# Minibinder design against a Chloroflexota NUDIX domain-containing protein

Target sequence: MNKHHHHKPSGLKTNKIGNETCVICGQVMYLDPKLVVAAIISDDNGIILVKRAIEPGVGKWSFPSGYVNRGETLESAMSREVMEECGIKVSVGWVSGLYSTEGNPIVLAVFNVDWLSGKLKVNDSETTDVRVFPINQLPDLAFEHDKNIIQDWVNNLEMRNVSR

Starting binder: GDEEERRRRRARRRRISNMIIILQVRLTQVQEEIKSSGEAGSPDAKKALKLIKAALKLLQKIAKRNKEEEEEEEREQ

Computed backbone of the complex, before any changes:
Amino acid sequence: MNKHHHHKPSGLKTNKIGNETCVICGQVMYLDPKLVVAAIISDDNGIILVKRAIEPGVGKWSFPSGYVNRGETLESAMSREVMEECGIKVSVGWVSGLYSTEGNPIVLAVFNVDWLSGKLKVNDSETTDVRVFPINQLPDLAFEHDKNIIQDWVNNLEMRNVSR
Amino acid sequence: GDEEERRRRRARRRRISNMIIILQVRLTQVQEEIKSSGEAGSPDAKKALKLIKAALKLLQKIAKRNKEEEEEEEREQ
Repeated sequence: MNKHHHHKPSGLKTNKIGNETCVICGQVMYLDPKLVVAAIISDDNGIILVKRAIEPGVGKWSFPSGYVNRGETLESAMSREVMEECGIKVSVGWVSGLYSTEGNPIVLAVFNVDWLSGKLKVNDSETTDVRVFPINQLPDLAFEHDKNIIQDWVNNLEMRNVSR
Repeated sequence: GDEEERRRRRARRRRISNMIIILQVRLTQVQEEIKSSGEAGSPDAKKALKLIKAALKLLQKIAKRNKEEEEEEEREQ
């Protein structure tokens, strides 16, 4: 009952929201969003950023990030991506924000992440460099939401930073 | 005991570190707003930018000292 498509799609057209319609049977193919997790990893020296080796944003800095595999928890995906891109063991904390843009299939979940151990090093081919940047000397970041991400993170950090 | 005192000291240090991070972001935002405003060249704006720059330098020094103390205490354990 839930499989309404019994043939390989051929000849697709896109509607206003990016879904495709099969020109043979007329059924709408609902494409899943792409789930991405990103980490804000801070210490007293600044924030960890990675330099991109692949499009989009080749050569620009971004938060450590990556796609969530089917069946993987968001936290496990985040820890795995940080190990792959930064070479460090981390504790994945609270969700700082969720971000999406009309027409873009990506849904981005940003986490506050604590550095537990290890030294920064690049462990994959999608990253050319990893570095800690002082808060007041952040480079231009690769993606549209990045200013809002930092703003939202600081607002959350302030709310959570309760003195006892 | 000694374990509880160490835990409280780590928590306090973390709160201070977070406060410094928050201030660094906020002061940098204020700098950007002043620089992009129509009053960026005024004497008050120039003075404010100079003071903010000095404060950011001092906050970074305090953060580095805080991290050095944390690392020293970890080595003594």

All structures and binding effects here are computational predictions, not experimental measurements.

## 1. Q24L and A63H

Gln24, in the binder's first helix, rests against target Ile135, while Ala63, in its second helix, lies against target Asp44. With both changed, predicted binding is weaker. Leu24 keeps the Ile135 contact, and His63 adds a hydrogen bond to the backbone of target Asp43. However, binder Ser17 loses its hydrogen bond to Asp44 and binder Lys67 its salt bridge to Asp43, suggesting that the larger histidine may disturb this acidic patch. The starting binder is retained.

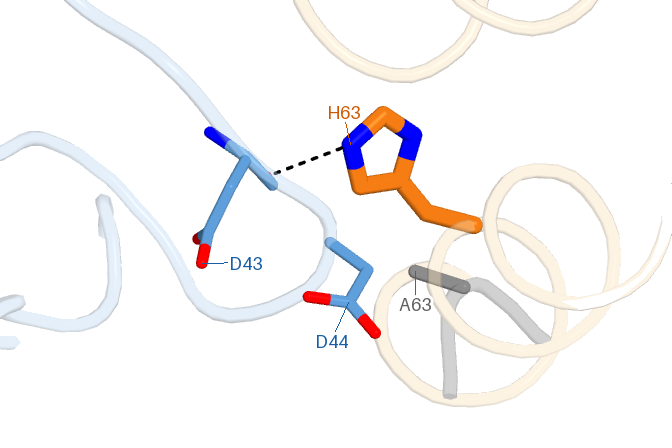
A63H beside target Asp43 and Asp44, with the old side chain in gray, the new one in orange and target residues in blue. In every panel, a dashed line is a polar contact in that particular model; the discussion ignores those that don't recur across predictions.

## 2. Q24L and R26W

Q24L, next to target Ile135, is now paired with a change to Arg26, which hydrogen-bonds to target Asn155 and forms a salt bridge with target Glu158. The calculation disfavors the pair. Leu24 reaches target Asn45 as well as Ile135, but Trp26 only grazes target Gln151. Losing arginine's polar links is a likely cost, and the starting binder stays.

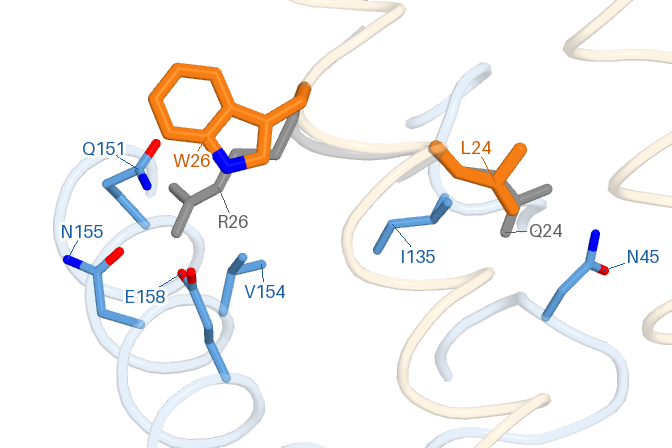
R26W and Q24L with target Asn45, Ile135, Asn155 and Glu158.

## 3. T28V

Thr28, in the first helix, makes only glancing contact with target Asn136. Valine here is predicted to stabilize the complex. Val28 sits against both Asn136 and target Ile135. Exchanging a hydroxyl for a methyl preserves the branched shape and probably gives the nonpolar isoleucine a more suitable neighbor. This becomes the best design so far.

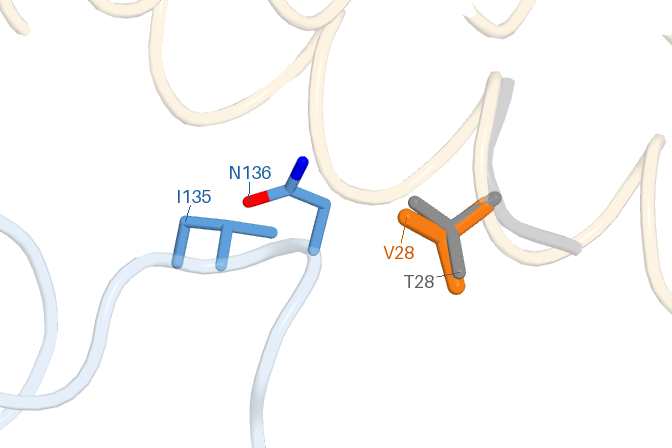
T28V with target Ile135 and Asn136.

## 4. N18Q and V25Q

Binder Asn18 lies against target Leu157 and Asn161 and hydrogen-bonds to the latter; binder Val25 touches target Ile135 and Val154. Predicted binding is much weaker with glutamine at both positions. Gln18 barely reaches its partners, and binder Arg15 also loses its backbone hydrogen bond to Asn161. Gln25 keeps valine's contacts but places a polar amide between hydrophobic residues. Either change could be responsible, and both are dropped.

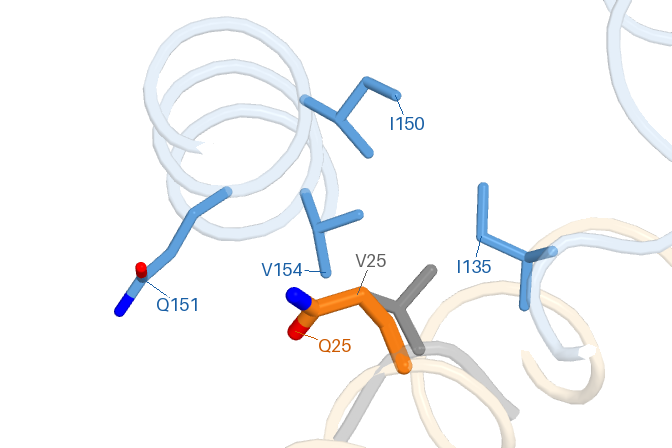
V25Q among target Ile135, Ile150, Gln151 and Val154.

## 5. R26M

This design changes only Arg26, the binder's link to target Asn155 and Glu158. Predicted binding is reduced. Met26 just brushes Glu158, and no other contact is gained or lost. Methionine is long and flexible but lacks arginine's charge and hydrogen-bond donors, so the polar tip appears to be what matters. Arg26 stays.

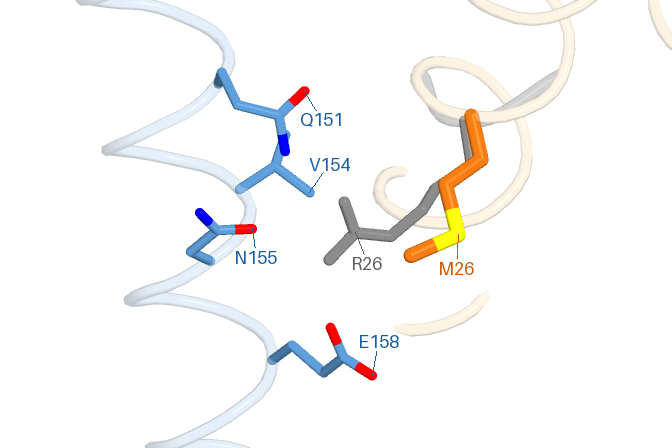
R26M near target Asn155 and Glu158.

## 6. M19Q and V25M

Binder Met19 hardly touches target Asn161, whereas Val25 nestles against target Ile135 and Val154. The pair is predicted to be tolerated, with no clear gain. Gln19 remains peripheral. Met25 keeps valine's partners and extends to target Ile47, Leu138 and Ile150, so this hydrophobic patch seems to have room for a longer side chain. Neither change is carried forward.

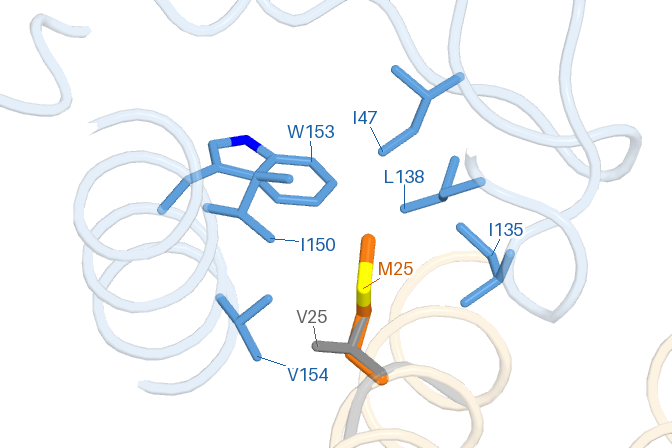
V25M among target Ile47, Ile135, Leu138, Ile150 and Val154.

## 7. M19L

Met19, in marginal contact with target Asn161, is changed on its own. Predicted binding is essentially unchanged. Leu19 is just as distant a neighbor, suggesting that this side chain contributes little to the interface. The T28V design remains the best so far.

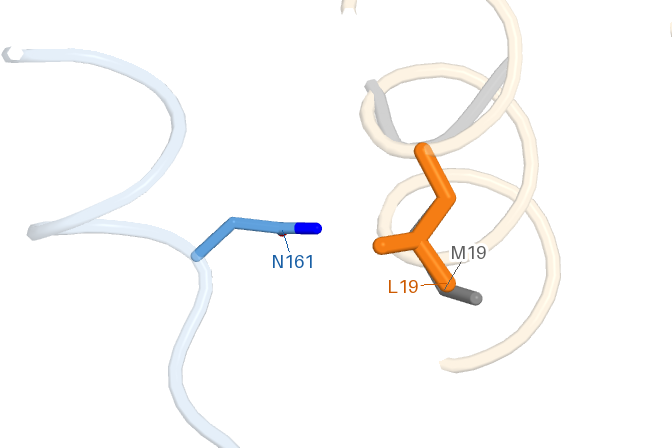
M19L near target Asn161.

## 8. I21V and R26V

Binder Ile21 leans on target Trp153, and Arg26 engages target Asn155 and Glu158. Shortening both to valine is predicted to be very damaging. No reliable bound arrangement emerges, so the new contacts cannot be described. The design may suffer from losing hydrophobic bulk and a charge pair together, and valine is also a relatively poor helix former. It is set aside.

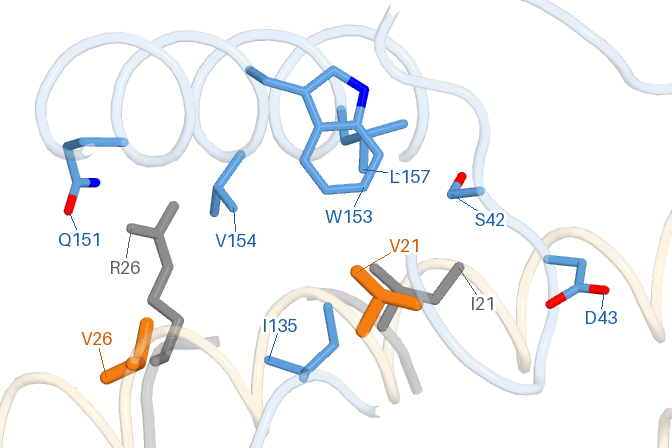
I21V and R26V with target Trp153, Val154 and Leu157.

## 9. E32L

Glu32, farther along the first helix, is barely in contact with target Lys147. The calculation neither favors nor disfavors leucine here. Leu32 has no consistent target partner, while a salt bridge appears elsewhere, between binder Arg14 and target Asp114. Position 32 is probably too peripheral to matter much, and the change is not kept.

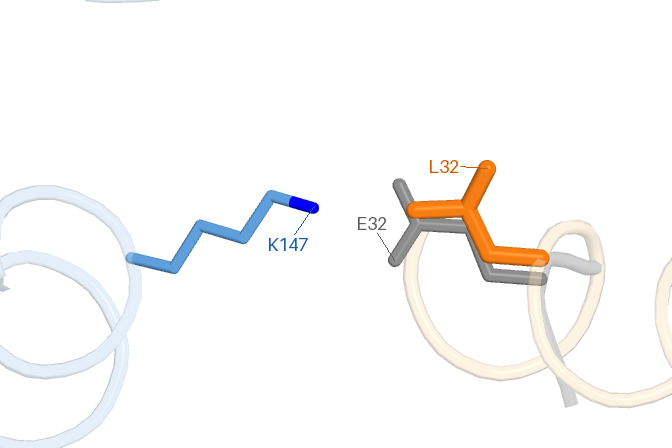
E32L near target Lys147.

## 10. R26M and K64R

Arg26, the partner of target Asn155 and Glu158, is changed along with Lys64, a second-helix residue that skims target Asn45. The combination is predicted to destabilize the complex. Met26 only grazes Glu158, and Arg64 comes no closer to engaging Asn45. Since R26M alone is also disfavored, it probably accounts for the result. Both changes are discarded.

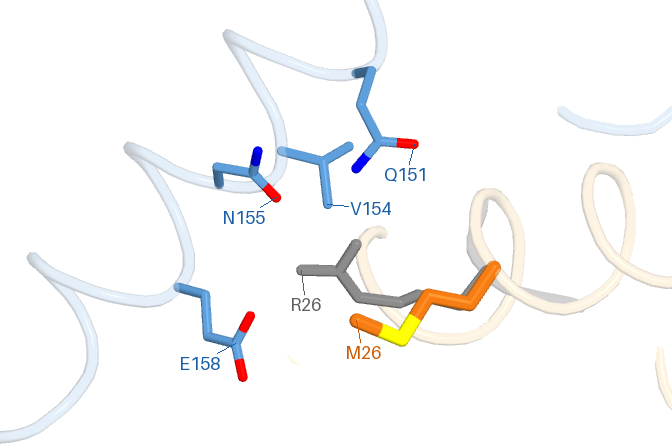
R26M with target Gln151, Val154, Asn155 and Glu158.

## 11. Q24M and Q29N

Binder Gln24 contacts target Ile135, and in this comparison Gln29 only brushes target Gln151. Predicted binding stays about the same. Met24 adds contact with target Asn136, and Asn29 hydrogen-bonds to Gln151. The added contacts bring no evident benefit, so the best design so far still carries only T28V.

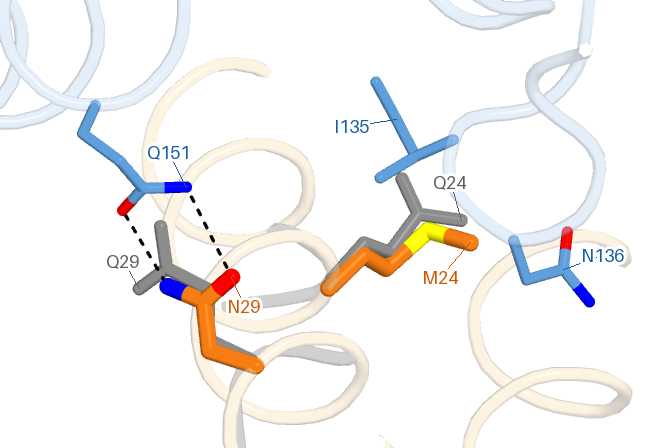
Q24M and Q29N with target Ile135, Asn136 and Gln151.

## 12. R14K and S17K

In the first helix, Arg14 is in faint contact with target Asn161, and Ser17 hydrogen-bonds to target Asp44. With lysine at both positions, predicted binding is stronger. Lys14 forms a salt bridge with target Asp114, and Lys17 lies along target Asp43 and Asp44. Positive side chains plausibly complement this acidic surface, though the two contributions cannot be separated. Both join T28V in the best design so far.

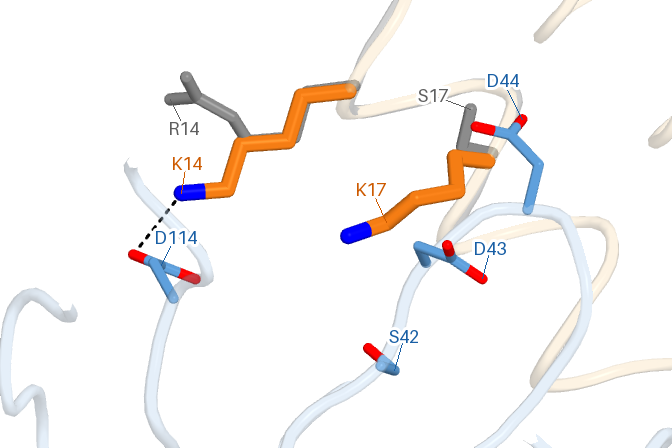
S17K and R14K with target Asp43, Asp44 and Asp114.

## 13. N18H and L56R

Asn18 touches target Leu157 and hydrogen-bonds to target Asn161, while Leu56, in the second helix, rests on target Asn136. The calculation strongly disfavors these changes. His18 retains Leu157 but loses Asn161, and Arg56 hydrogen-bonds to the backbone of Asn136. Binder Arg15 loses its backbone bond to Asn161, and binder Val28 its contact with target Ile135. Design 4 also loses both hydrogen bonds to Asn161, hinting that they depend on the compact asparagine, although Asn18 is not changed alone in either design. Neither change is kept.

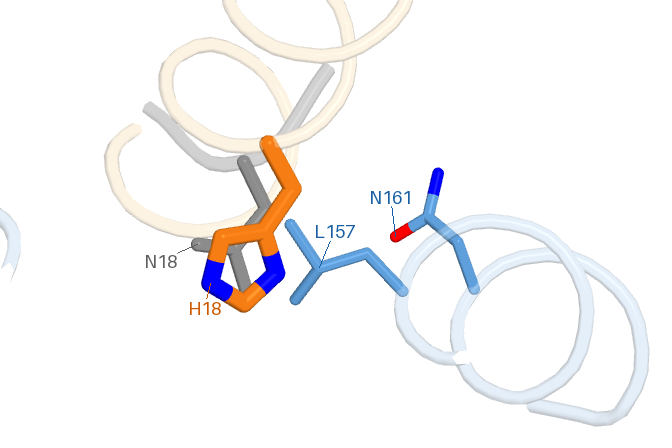
N18H with target Leu157 and Asn161.

## 14. K17L

Binder Lys17 runs alongside target Asp43 and Asp44. Replacing it with leucine reduces predicted binding. Leu17 touches the same residues, so the likely difference is chemical: a nonpolar side chain offers the aspartates no complementary charge. Lys17 is retained.

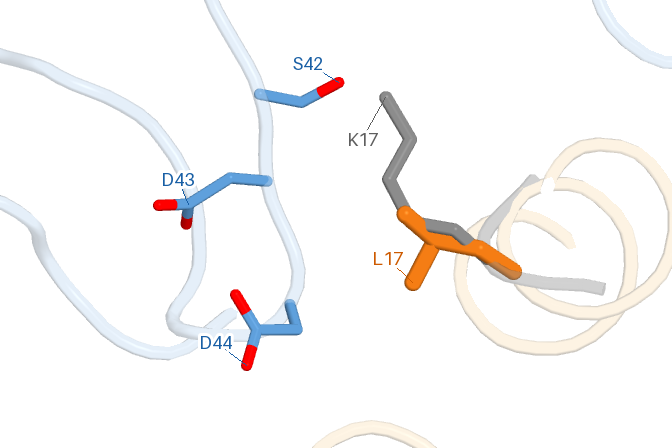
K17L beside target Ser42, Asp43 and Asp44.

## 15. G1S and M19L

Gly1, at the binder's N-terminus, has no lasting contact with the target, and Met19 grazes target Asn161. Both changes are predicted to be tolerated. Ser1 stays clear of the interface and Leu19 at its margin, which probably explains the lack of effect. The best design so far is unchanged.

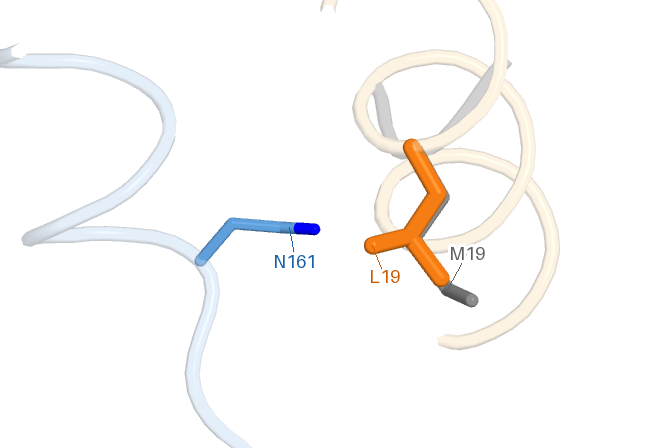
M19L next to target Asn161.

## 16. D2E and M19L

Asp2, at the start of the first helix, has no regular target partner; Met19 lightly touches target Asn161. Predicted binding shows no clear shift. Glu2 preserves the negative charge away from the interface, and Leu19 again barely meets Asn161. Neither is adopted.

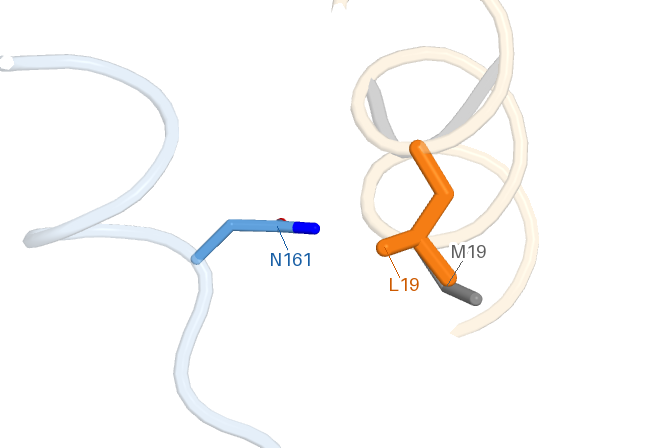
M19L and target Asn161.

## 17. R26Y and K67L

Arg26 bonds to target Asn155 and Glu158, and Lys67, in the second helix, now lies against target Asp44. The two replacements are predicted to destabilize the complex. Tyr26 contacts target Val154 and hydrogen-bonds to Glu158, but gives up the salt bridge and the Asn155 bond. Leu67 stays against Asp44 and hydrogen-bonds to it through its backbone, while binder Lys17 loses target Asp43 and binder Asn18 loses target Leu157. Each change removes a positive charge beside an acidic residue, a plausible cost, and both are dropped.

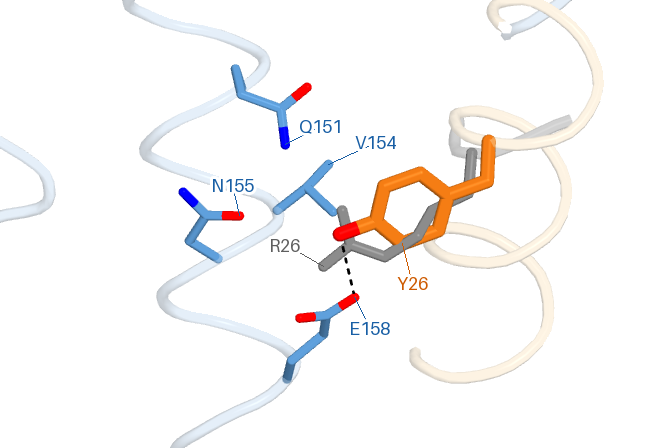
R26Y with target Val154, Asn155 and Glu158.

## 18. R10K and Q29F

Binder Arg10 makes no consistent target contact, and Gln29 here hydrogen-bonds to target Gln151. Together, the changes are predicted to be advantageous. Lys10 remains off the interface, while Phe29 lies against target Ile150 and Gln151, and binder Arg26 gains contact with target Val154. The ring may extend the hydrophobic interface enough to outweigh the lost hydrogen bond, although Q29F is not tested alone. Both changes are kept.

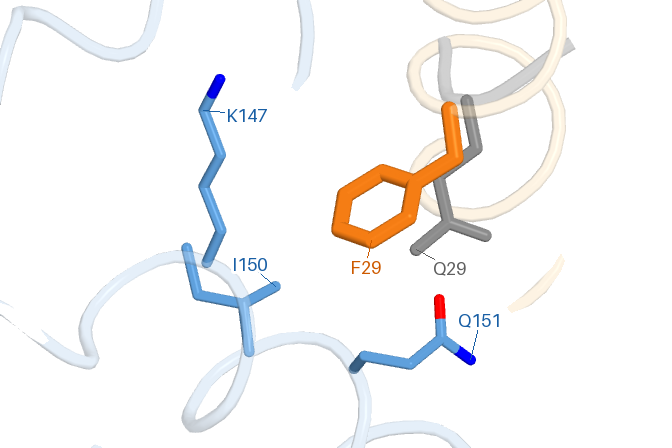
Q29F with target Lys147, Ile150 and Gln151.

## The resulting binder

The best design overall carries R10K, R14K, S17K, T28V and Q29F. Its predicted binding is much stronger than the starting binder's, and its interface is modelled with confidence.

Final sequence: GDEEERRRRKARRKRIKNMIIILQVRLVFVQEEIKSSGEAGSPDAKKALKLIKAALKLLQKIAKRNKEEEEEEEREQ

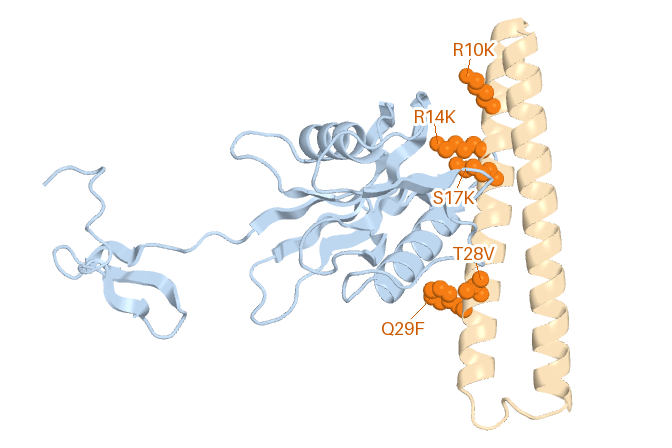
The final complex, with the target in pale blue, the binder in pale orange and side chains that differ from the start as orange spheres.

## What the predictions favor

The binder's first helix carries most of the interface. At its center, the predictions favor nonpolar side chains: binder Ile21, Ile22, Val25, Val28 and Phe29 cover target Ile135, Ile150, Trp153, Val154 and Leu157. Valine is preferred to threonine at position 28, and position 25 appears to accept methionine.

Around that center, they favor positive residues facing the target's acidic ones: Lys14 by Asp114, Lys17 by Asp43 and Asp44, and Arg26 by Glu158 and Asn155. Binder Asn18 and the backbone of Arg15 hydrogen-bond to target Asn161. The second helix adds contacts from Leu56, Gln60, Ala63 and Lys67, though its Glu70 still sits near the like-charged target Asp44.

The clearest changes to avoid are leucine at position 17 and replacement of Arg26, which is disfavored in every design that includes it. Larger residues at 18, glutamine at 25 and valine at 21 also call for caution, though each appears only alongside another change. Changes tried at positions 1, 2, 19 and 32 make little difference to predicted binding.